Editing a nanobody against a Bacillaceae ABC transporter

Target, an ABC transporter from Bacillaceae: MIEIKNIEMQFNKKVILNDFNLQIEKGDFLGILGTNGGVGGKTTLLKIIMGGMIVPNKGTIIINGEVQHITNYSLQNNMGFVPDHAILYEYLTGEEYLHFVGGMFKVSNERIKKFTETVLKDMGLIDVKDKLIKTYSHGMKQKVSIASSLIHEPKFLLLDEPLTGVDLISGKNIRNFLKQYTENGNTVIITTHLLELAHSICNKIAIIHKGKLAKIINVTDYDLEKLEKEVESIYV

Starting nanobody: EVQLVESGGGLVQAGGSLRLSCAASGSISSIIASGWYRQAPGKQRVVVASILSSGITDYSNSVKGRFTISRDNAKNTVYLQMNSLKPEDTAVYYCWLFTRGLDFYWGQGTQVTVSS

Co-folded model of the target and the binder:
């Protein structure tokens, strides 16, 4: 369970998050929607939850009863985030990159091998595992990046716009993988501007408006049309 | 079995320079990449610099412009030239090596201490 309490964040006097509160349960597949363009509150919120990237001006993050902060490495290691990568990953093959990241996390060779075989199959990357990542399509790069964030077996996966610009087949692979990941008892948090996507894969949707939580929606209570009307009413 | 041995650490005044060396011994398959991590007391390891077999380099923002990584393939040795050292650079520095055999190796570490 993640408790986000009274978070305030601003950049150059522009308020990005204003007394933001949200509770995320174990096993949730949460979609975060919002109106802020550019460096928006959604991306900033993910980075604050991760704990090692951005320190909020006010407020706290509590994860399973333990306070998240910049030096809480145990909580940070229990999280997967699709990071800005070093230049190295594009000059590695997909298989090499997964082994490299696993090695950096000191995951055993046996676990790396098994994980790599499983995820490359599930993501449809088996036939290209020996090709350099720099030759991958955007969707293929996204799939291997998501896979790398999971090799240390985190319980929380945080993804910023994970399906934007991704081809149809890769999008299906990613969606199916993420749904199964939450069905195994793990928690996924995505940001998205794509309402249909959020409706199709999330169990909960959090709507941010003017830096605050405007509403939490249980997706099963809404068809897409009803959800669209609810979001429009908040943004008016 | 591959062994990595770091050398060149020590005590230096702020603004000074050190050159770290990491020599690899044993039976090594083709090298993909090598580099350096550092770890200060009570902190996690942080990537400092990386070099690919192609010669392409990458640096953390905290050391860019001050540190230079290089490799001598004939000697199986990677170097870290550290200039304009700051007290914040004080840490144990570890080299690492990643091979086409998909093996990852770590050195023992060498202490660097930068006094103000």
């Amino acid at each position: 369970m993640i408790e986000i309490k009274n978070i305030e964040m601003q950049f150059n006097k522009k308020v990005i998050l204003n007394d933001f509160n949200l509770q995320i349960e174990k096993g949730d597949f949460l979609g975060i929607l919002g109106t802020n363009g550019g460096v928006g509150g959604k991306t900033t919120l993910l980075k604050i939850i991760m704990g090692g990237m951005i320190v909020p001006n006010k407020g706290t993050i509590i994860i399973n009863g333990e306070v998240q902060h910049i030096t809480n490495y145990s909580l940070q290691n229990n999280m997967g985030f699709v990071p800005d990568h070093a230049i190295l990953y594009e000059y590695l093959t997909g298989e090499e990159y997964l082994h490299f990241v696993g090695g950096m996390f000191k995951v055993s060779n046996e676990r790396i091998k098994k994980f790599t075989e499983t995820v490359l199959k599930d993501m449809g990357l088996i036939d290209v595992k020996d090709k350099l990542i720099k030759t991958y399509s955007h969707g293929m790069k996204q799939k291997v990046s998501i896979a790398s964030s999971l090799i240390h077996e985190p319980k929380f996966l945080l993804l910023d716009e994970p399906l934007t610009g991704v081809d149809l087949i890769s999008g299906k692979n990613i969606r199916n993988f993420l749904k199964q990941y939450t069905e195994n008892g793990n928690t996924v948090i995505i940001t998205t501007h794509l309402l249909e996507l959020a409706h199709s894969i999330c169990n909960k949707i959090a709507i941010i408006h003017k830096g605050k939580l405007a509403k939490i929606i249980n997706v099963t209570d809404y068809d897409l049309e009803k959800l669209e009307k609810e979001v429009e009413s908040i943004y008016v | 079995e591959v062994q990595l041995v770091e050398s060149g650490g020590g005590l230096v005044q702020a603004g000074g320079s050190l050159r770290l060396s990491c020599a690899a011994s044993g039976s090594i398959s083709s090298i993909i990449a090598s580099g350096w991590y550092r770890q200060a007391p009570g902190k996690q390891r942080v990537v400092v610099a990386s070099i690919l077999s192609s010669g392409i380099t990458d640096y953390s923002n905290s050391v860019k412009g001050r540190f230079t990584i290089s490799r001598d393939n004939a000697k199986n040795t990677v170097y870290l030239q550290m200039n304009s050292l700051k007290p914040e650079d004080t840490a144990v520095y570890y080299c690492w090596l990643f091979t086409r055999g998909l093996d990852f190796y770590w050195g023992q570490g060498t202490q660097v201490t930068v006094s103000s």

The structures and the effect of every edit are computed predictions, not measurements.

1. The first round tests D103N in the binder's CDR3 (residues are numbered sequentially along each chain, not by an antibody scheme). D103 only grazes target N109. The calculation finds essentially no difference, and the starting sequence remains the baseline. The new amide forms a hydrogen bond to N109, but such a bond may do little more than replace one with water, which would explain why an added contact brings no benefit.

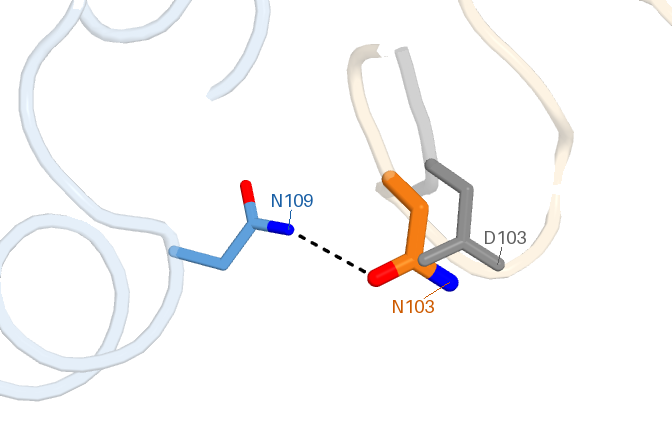
D103N beside target N109, with the old side chain in gray, the new one in orange and the target in blue. Throughout, dashed lines are the polar contacts of just the one model drawn; the description keeps to bonds found in a majority of the models.

2. L52G removes a CDR2 side chain that rests against target L88 and Y91. The edit is predicted to weaken binding and is dropped. Glycine keeps no lasting contact with the target, and binder S50 also loses touch with L88. The likely cost is the nonpolar surface that leucine buried, perhaps together with the extra flexibility glycine gives a loop.

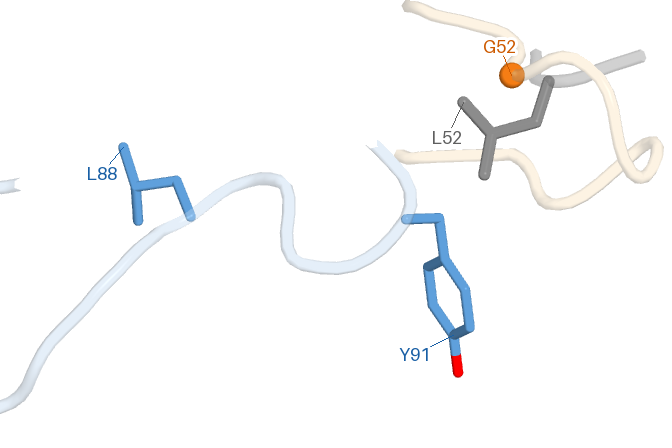
L52G, shown with target L88 and Y91.

3. I32Y puts an aromatic ring into CDR1, where the isoleucine lies against E96 on a target helix. The result is a large predicted loss, so I32 stays. The variant cannot be placed on the target with confidence, which leaves no new contacts to read. One possibility is that the long, rigid tyrosine does not fit the space that isoleucine occupies.

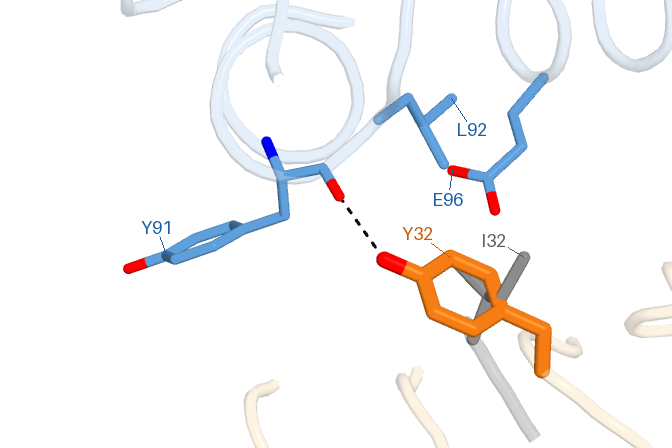
I32Y, shown with target Y91, L92 and E96.

4. F98Y adds a hydroxyl to a CDR3 ring that sits against the target's helical residues E96, H99 and F100. The calculation strongly disfavors it, and the baseline is unchanged. No reliable bound arrangement emerges. Since the two side chains differ only by that hydroxyl, the ring tip probably occupies a snug site with little tolerance for extra length or polarity.

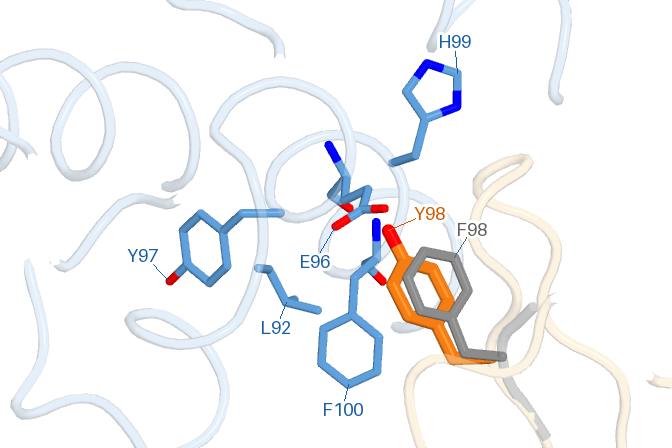
F98Y, with the variant laid onto the earlier design's pose, among target L92, E96, Y97, H99 and F100.

5. F104Y makes the same chemical change further along CDR3, where the phenylalanine covers target F100, G103 and M104. Binding is predicted to weaken sharply, and F104 is retained. The modelled complex is again too uncertain to give contacts. A glycine in a helix, like target G103, lets a ring come close to the backbone, and a hydroxyl on this nonpolar patch may have to shed water without finding a partner.

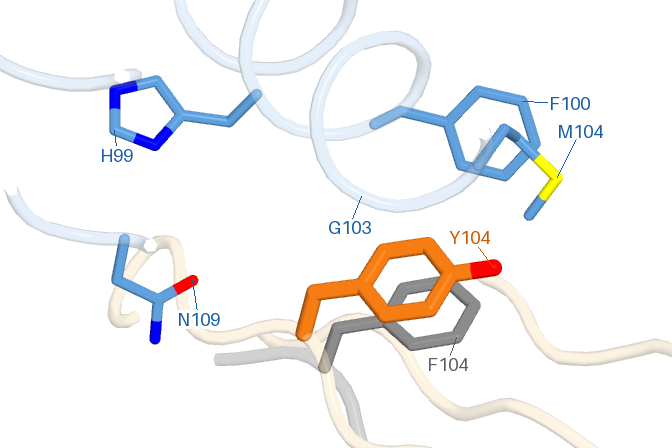
F104Y, shown with target H99, F100, G103, M104 and N109.

6. S50F replaces a small CDR2 residue touching target L88 with a bulky aromatic one. This gives a predicted loss and is not carried forward. F50 reaches target Y89, F100 and M104, but the binder shifts its position. Binder A33 now meets target F100, binder V46 meets target Y73, and binder L52 trades target Y91 for Y89. Meanwhile, binder D58 and F98 part from target I87 and E96, respectively. The ring seems to win its contacts at the expense of a better overall fit.

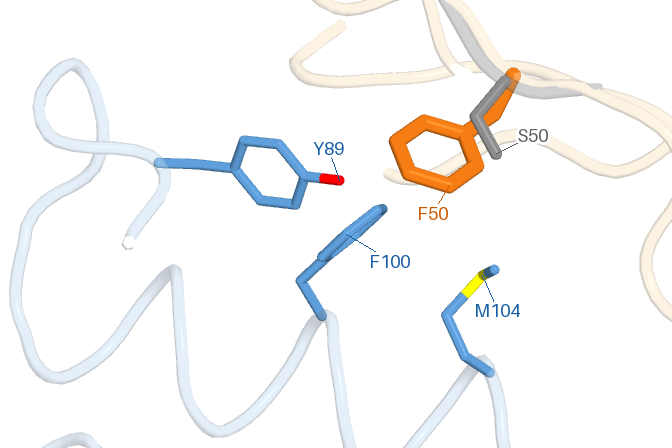
S50F, with the old binder laid onto the new pose, beside target Y89, F100 and M104.

7. A33I enlarges a CDR1 residue that has no consistent contact with the target. The edit is predicted to strengthen binding and becomes part of the baseline. I33 nestles against target L88 and F100, although binder S50 loses target L88 and binder D58 loses target I87. The branched hydrocarbon probably fills a gap beside F100, further burying a ring already contacted by binder W96, F98 and F104.

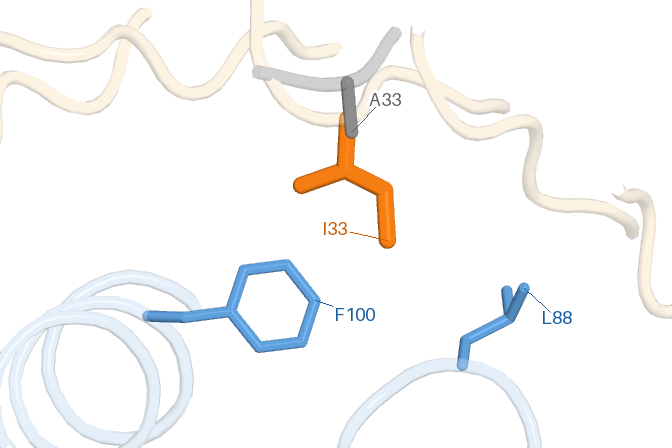
A33I, shown with target L88 and F100.

8. L52Y, made on the A33I baseline, changes the CDR2 leucine that lies against target L88 and Y91. The calculation favors it, and the baseline is now A33I+L52Y. Y52 spreads across Y89, Y91 and L92 in a target loop. Elsewhere, binder I33, Q44 and L102 give up contacts with target L88, Y73 and E95, respectively. A broad ring plausibly suits this aromatic, largely nonpolar loop well enough to outweigh those losses.

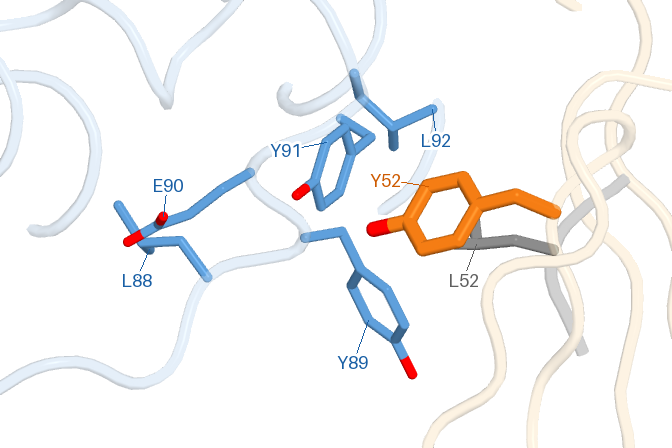
L52Y, shown with target L88, Y89, E90, Y91 and L92.

9. I56L moves the branch point of a CDR2 side chain that leans on target Y91. Predicted binding stays about level, so the baseline keeps I56. Leucine touches the same tyrosine. This suggests that the contact is indifferent to the exact shape of a hydrocarbon of this size.

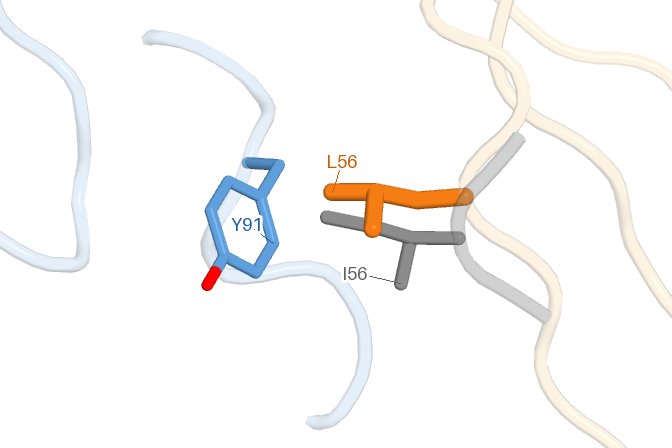
I56L, shown with target Y91.

10. This round tests F98Y on the A33I+L52Y baseline, where F98 still contacts target E96, H99 and F100. A large predicted loss follows, and the edit is discarded. This time the contacts can be read: Y98 stays against H99 and F100 and forms a hydrogen bond to the backbone of E96, while binder L102 loses its contact with E96. Backbone groups in a helix usually have partners already, so the new bond may repay little of the cost of burying a hydroxyl and making room for it.

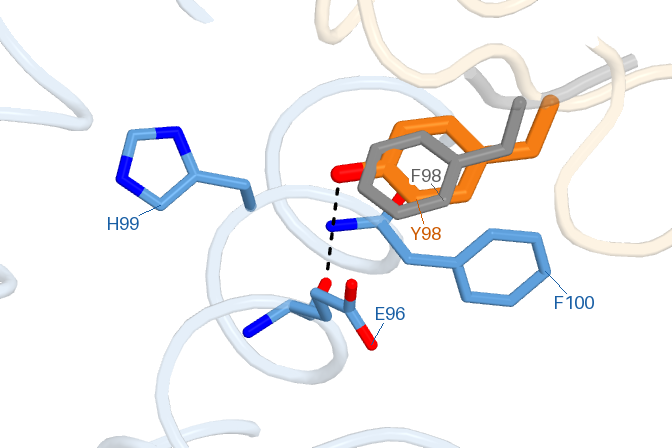
F98Y, shown with target E96, H99 and F100.

11. Y52K swaps the ring lying across target Y89, Y91 and L92 for a flexible, positively charged chain. It is disfavored by the calculation, and Y52 stays. Lysine finds no stable contact, even with the acidic E90 in that target loop, and binder I56 comes away from Y91. Binder Q44, W96 and L102 pick up target Y73, M104 and E95, respectively, but these contacts apparently cannot make up for leaving the loop uncovered.

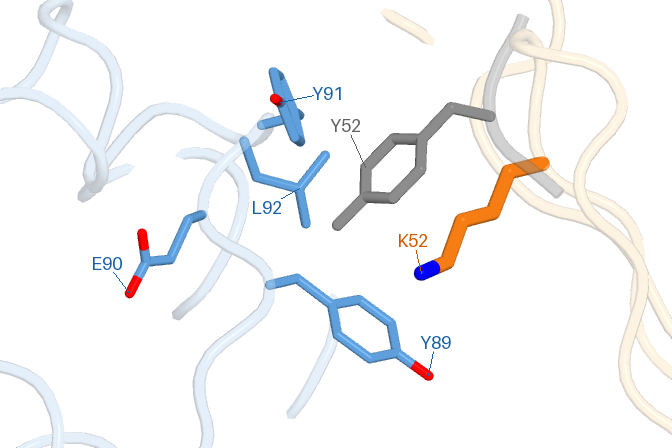
Y52K, shown with target Y89, E90, Y91 and L92.

12. I32L returns to the CDR1 isoleucine that rests on target E96. There is no clear predicted gain or loss, and the baseline holds. Leucine keeps the E96 contact and also reaches target L92, to no evident advantage. Taken with round 3, this suggests that the position accepts a medium aliphatic side chain of either shape much more readily than a tyrosine.

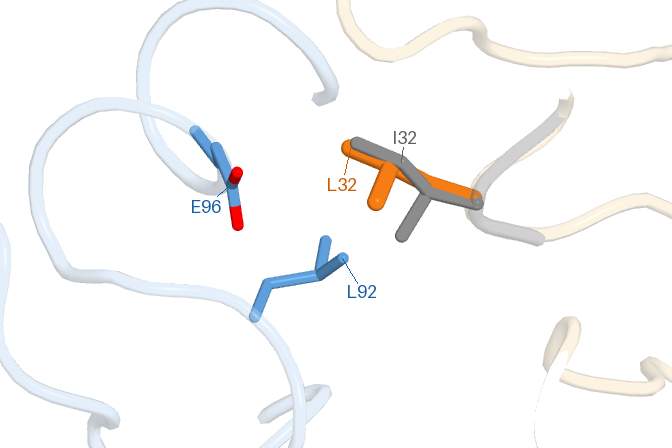
I32L, shown with target L92 and E96.

13. Y52E puts a negative charge in place of the tyrosine contacting target Y89, Y91 and L92. The edit is predicted to weaken binding and is set aside. Glutamate touches only Y89, and binder Q44, W96 and L102 gain the same contacts as in round 11. Because both charges lose to tyrosine, and glycine loses to leucine, reduced nonpolar packing is a likelier common cause than the sign of the charge.

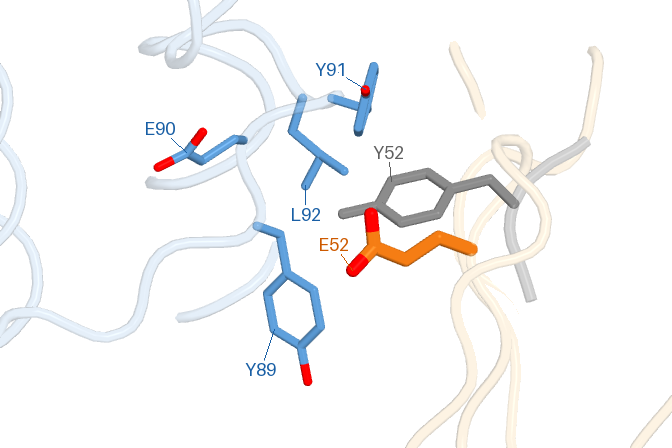
Y52E, shown with target Y89, E90, Y91 and L92.

14. W96H puts a smaller, more polar ring at a CDR3 position where tryptophan abuts target F100. The calculation has no real preference, so W96 remains. Histidine still contacts F100, and hydrogen bonds appear from the binder's framework: Y37 to target Y89, the Q44 backbone to the backbone of target G52, and W106 to the backbone of target M104. Binder Y52, however, loses target Y89. These changes may roughly cancel.

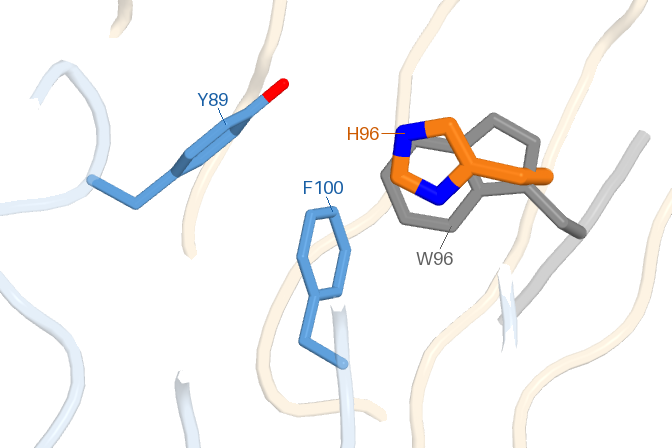
W96H, shown with target Y89 and F100.

The best design overall is A33I+L52Y, a large predicted gain over the start, with an interface modelled at moderate confidence.

Final nanobody: EVQLVESGGGLVQAGGSLRLSCAASGSISSIIISGWYRQAPGKQRVVVASIYSSGITDYSNSVKGRFTISRDNAKNTVYLQMNSLKPEDTAVYYCWLFTRGLDFYWGQGTQVTVSS

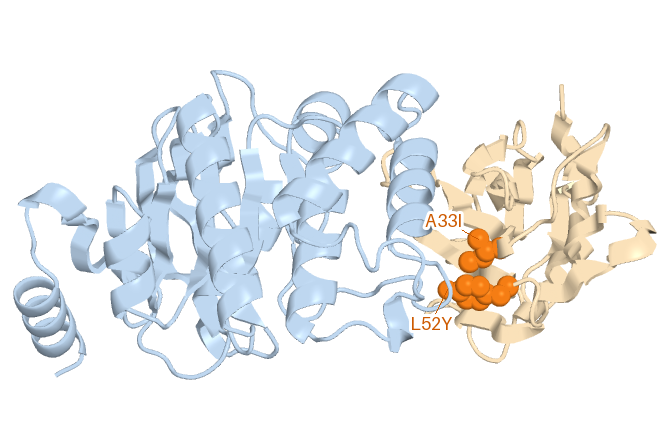
The whole final complex, with the target in pale blue, the binder in pale orange and the side chains changed by A33I+L52Y as orange spheres.

The predictions favor a binder that covers the target's helical surface from E96 to M104 with closely fitting nonpolar side chains. Target F100 is central, surrounded by binder I33, W96, F98 and F104. Phenylalanine is strongly preferred to tyrosine at binder positions 98 and 104, and isoleucine is preferred to alanine at 33, while 96 accepts tryptophan or histidine. The neighboring target loop, with Y89, Y91 and L92, is best served by tyrosine among the residues tried at binder position 52. Either isoleucine or leucine suits binder positions 32 and 56.

Around this core in the final model, binder R100 forms a salt bridge with target E96, binder L102 lies against target E96 and H99, and binder W106 against target M104 and K106. No round edits these binder residues, so their importance is untested.

The calculation argues against hydroxyls on the two CDR3 phenylalanines, bulky rings at binder positions 32 and 50, and glycine or a charge at 52. An extra hydrogen bond is no guarantee of a predicted gain here, and both favored edits instead place a larger side chain against aromatic and nonpolar parts of the target.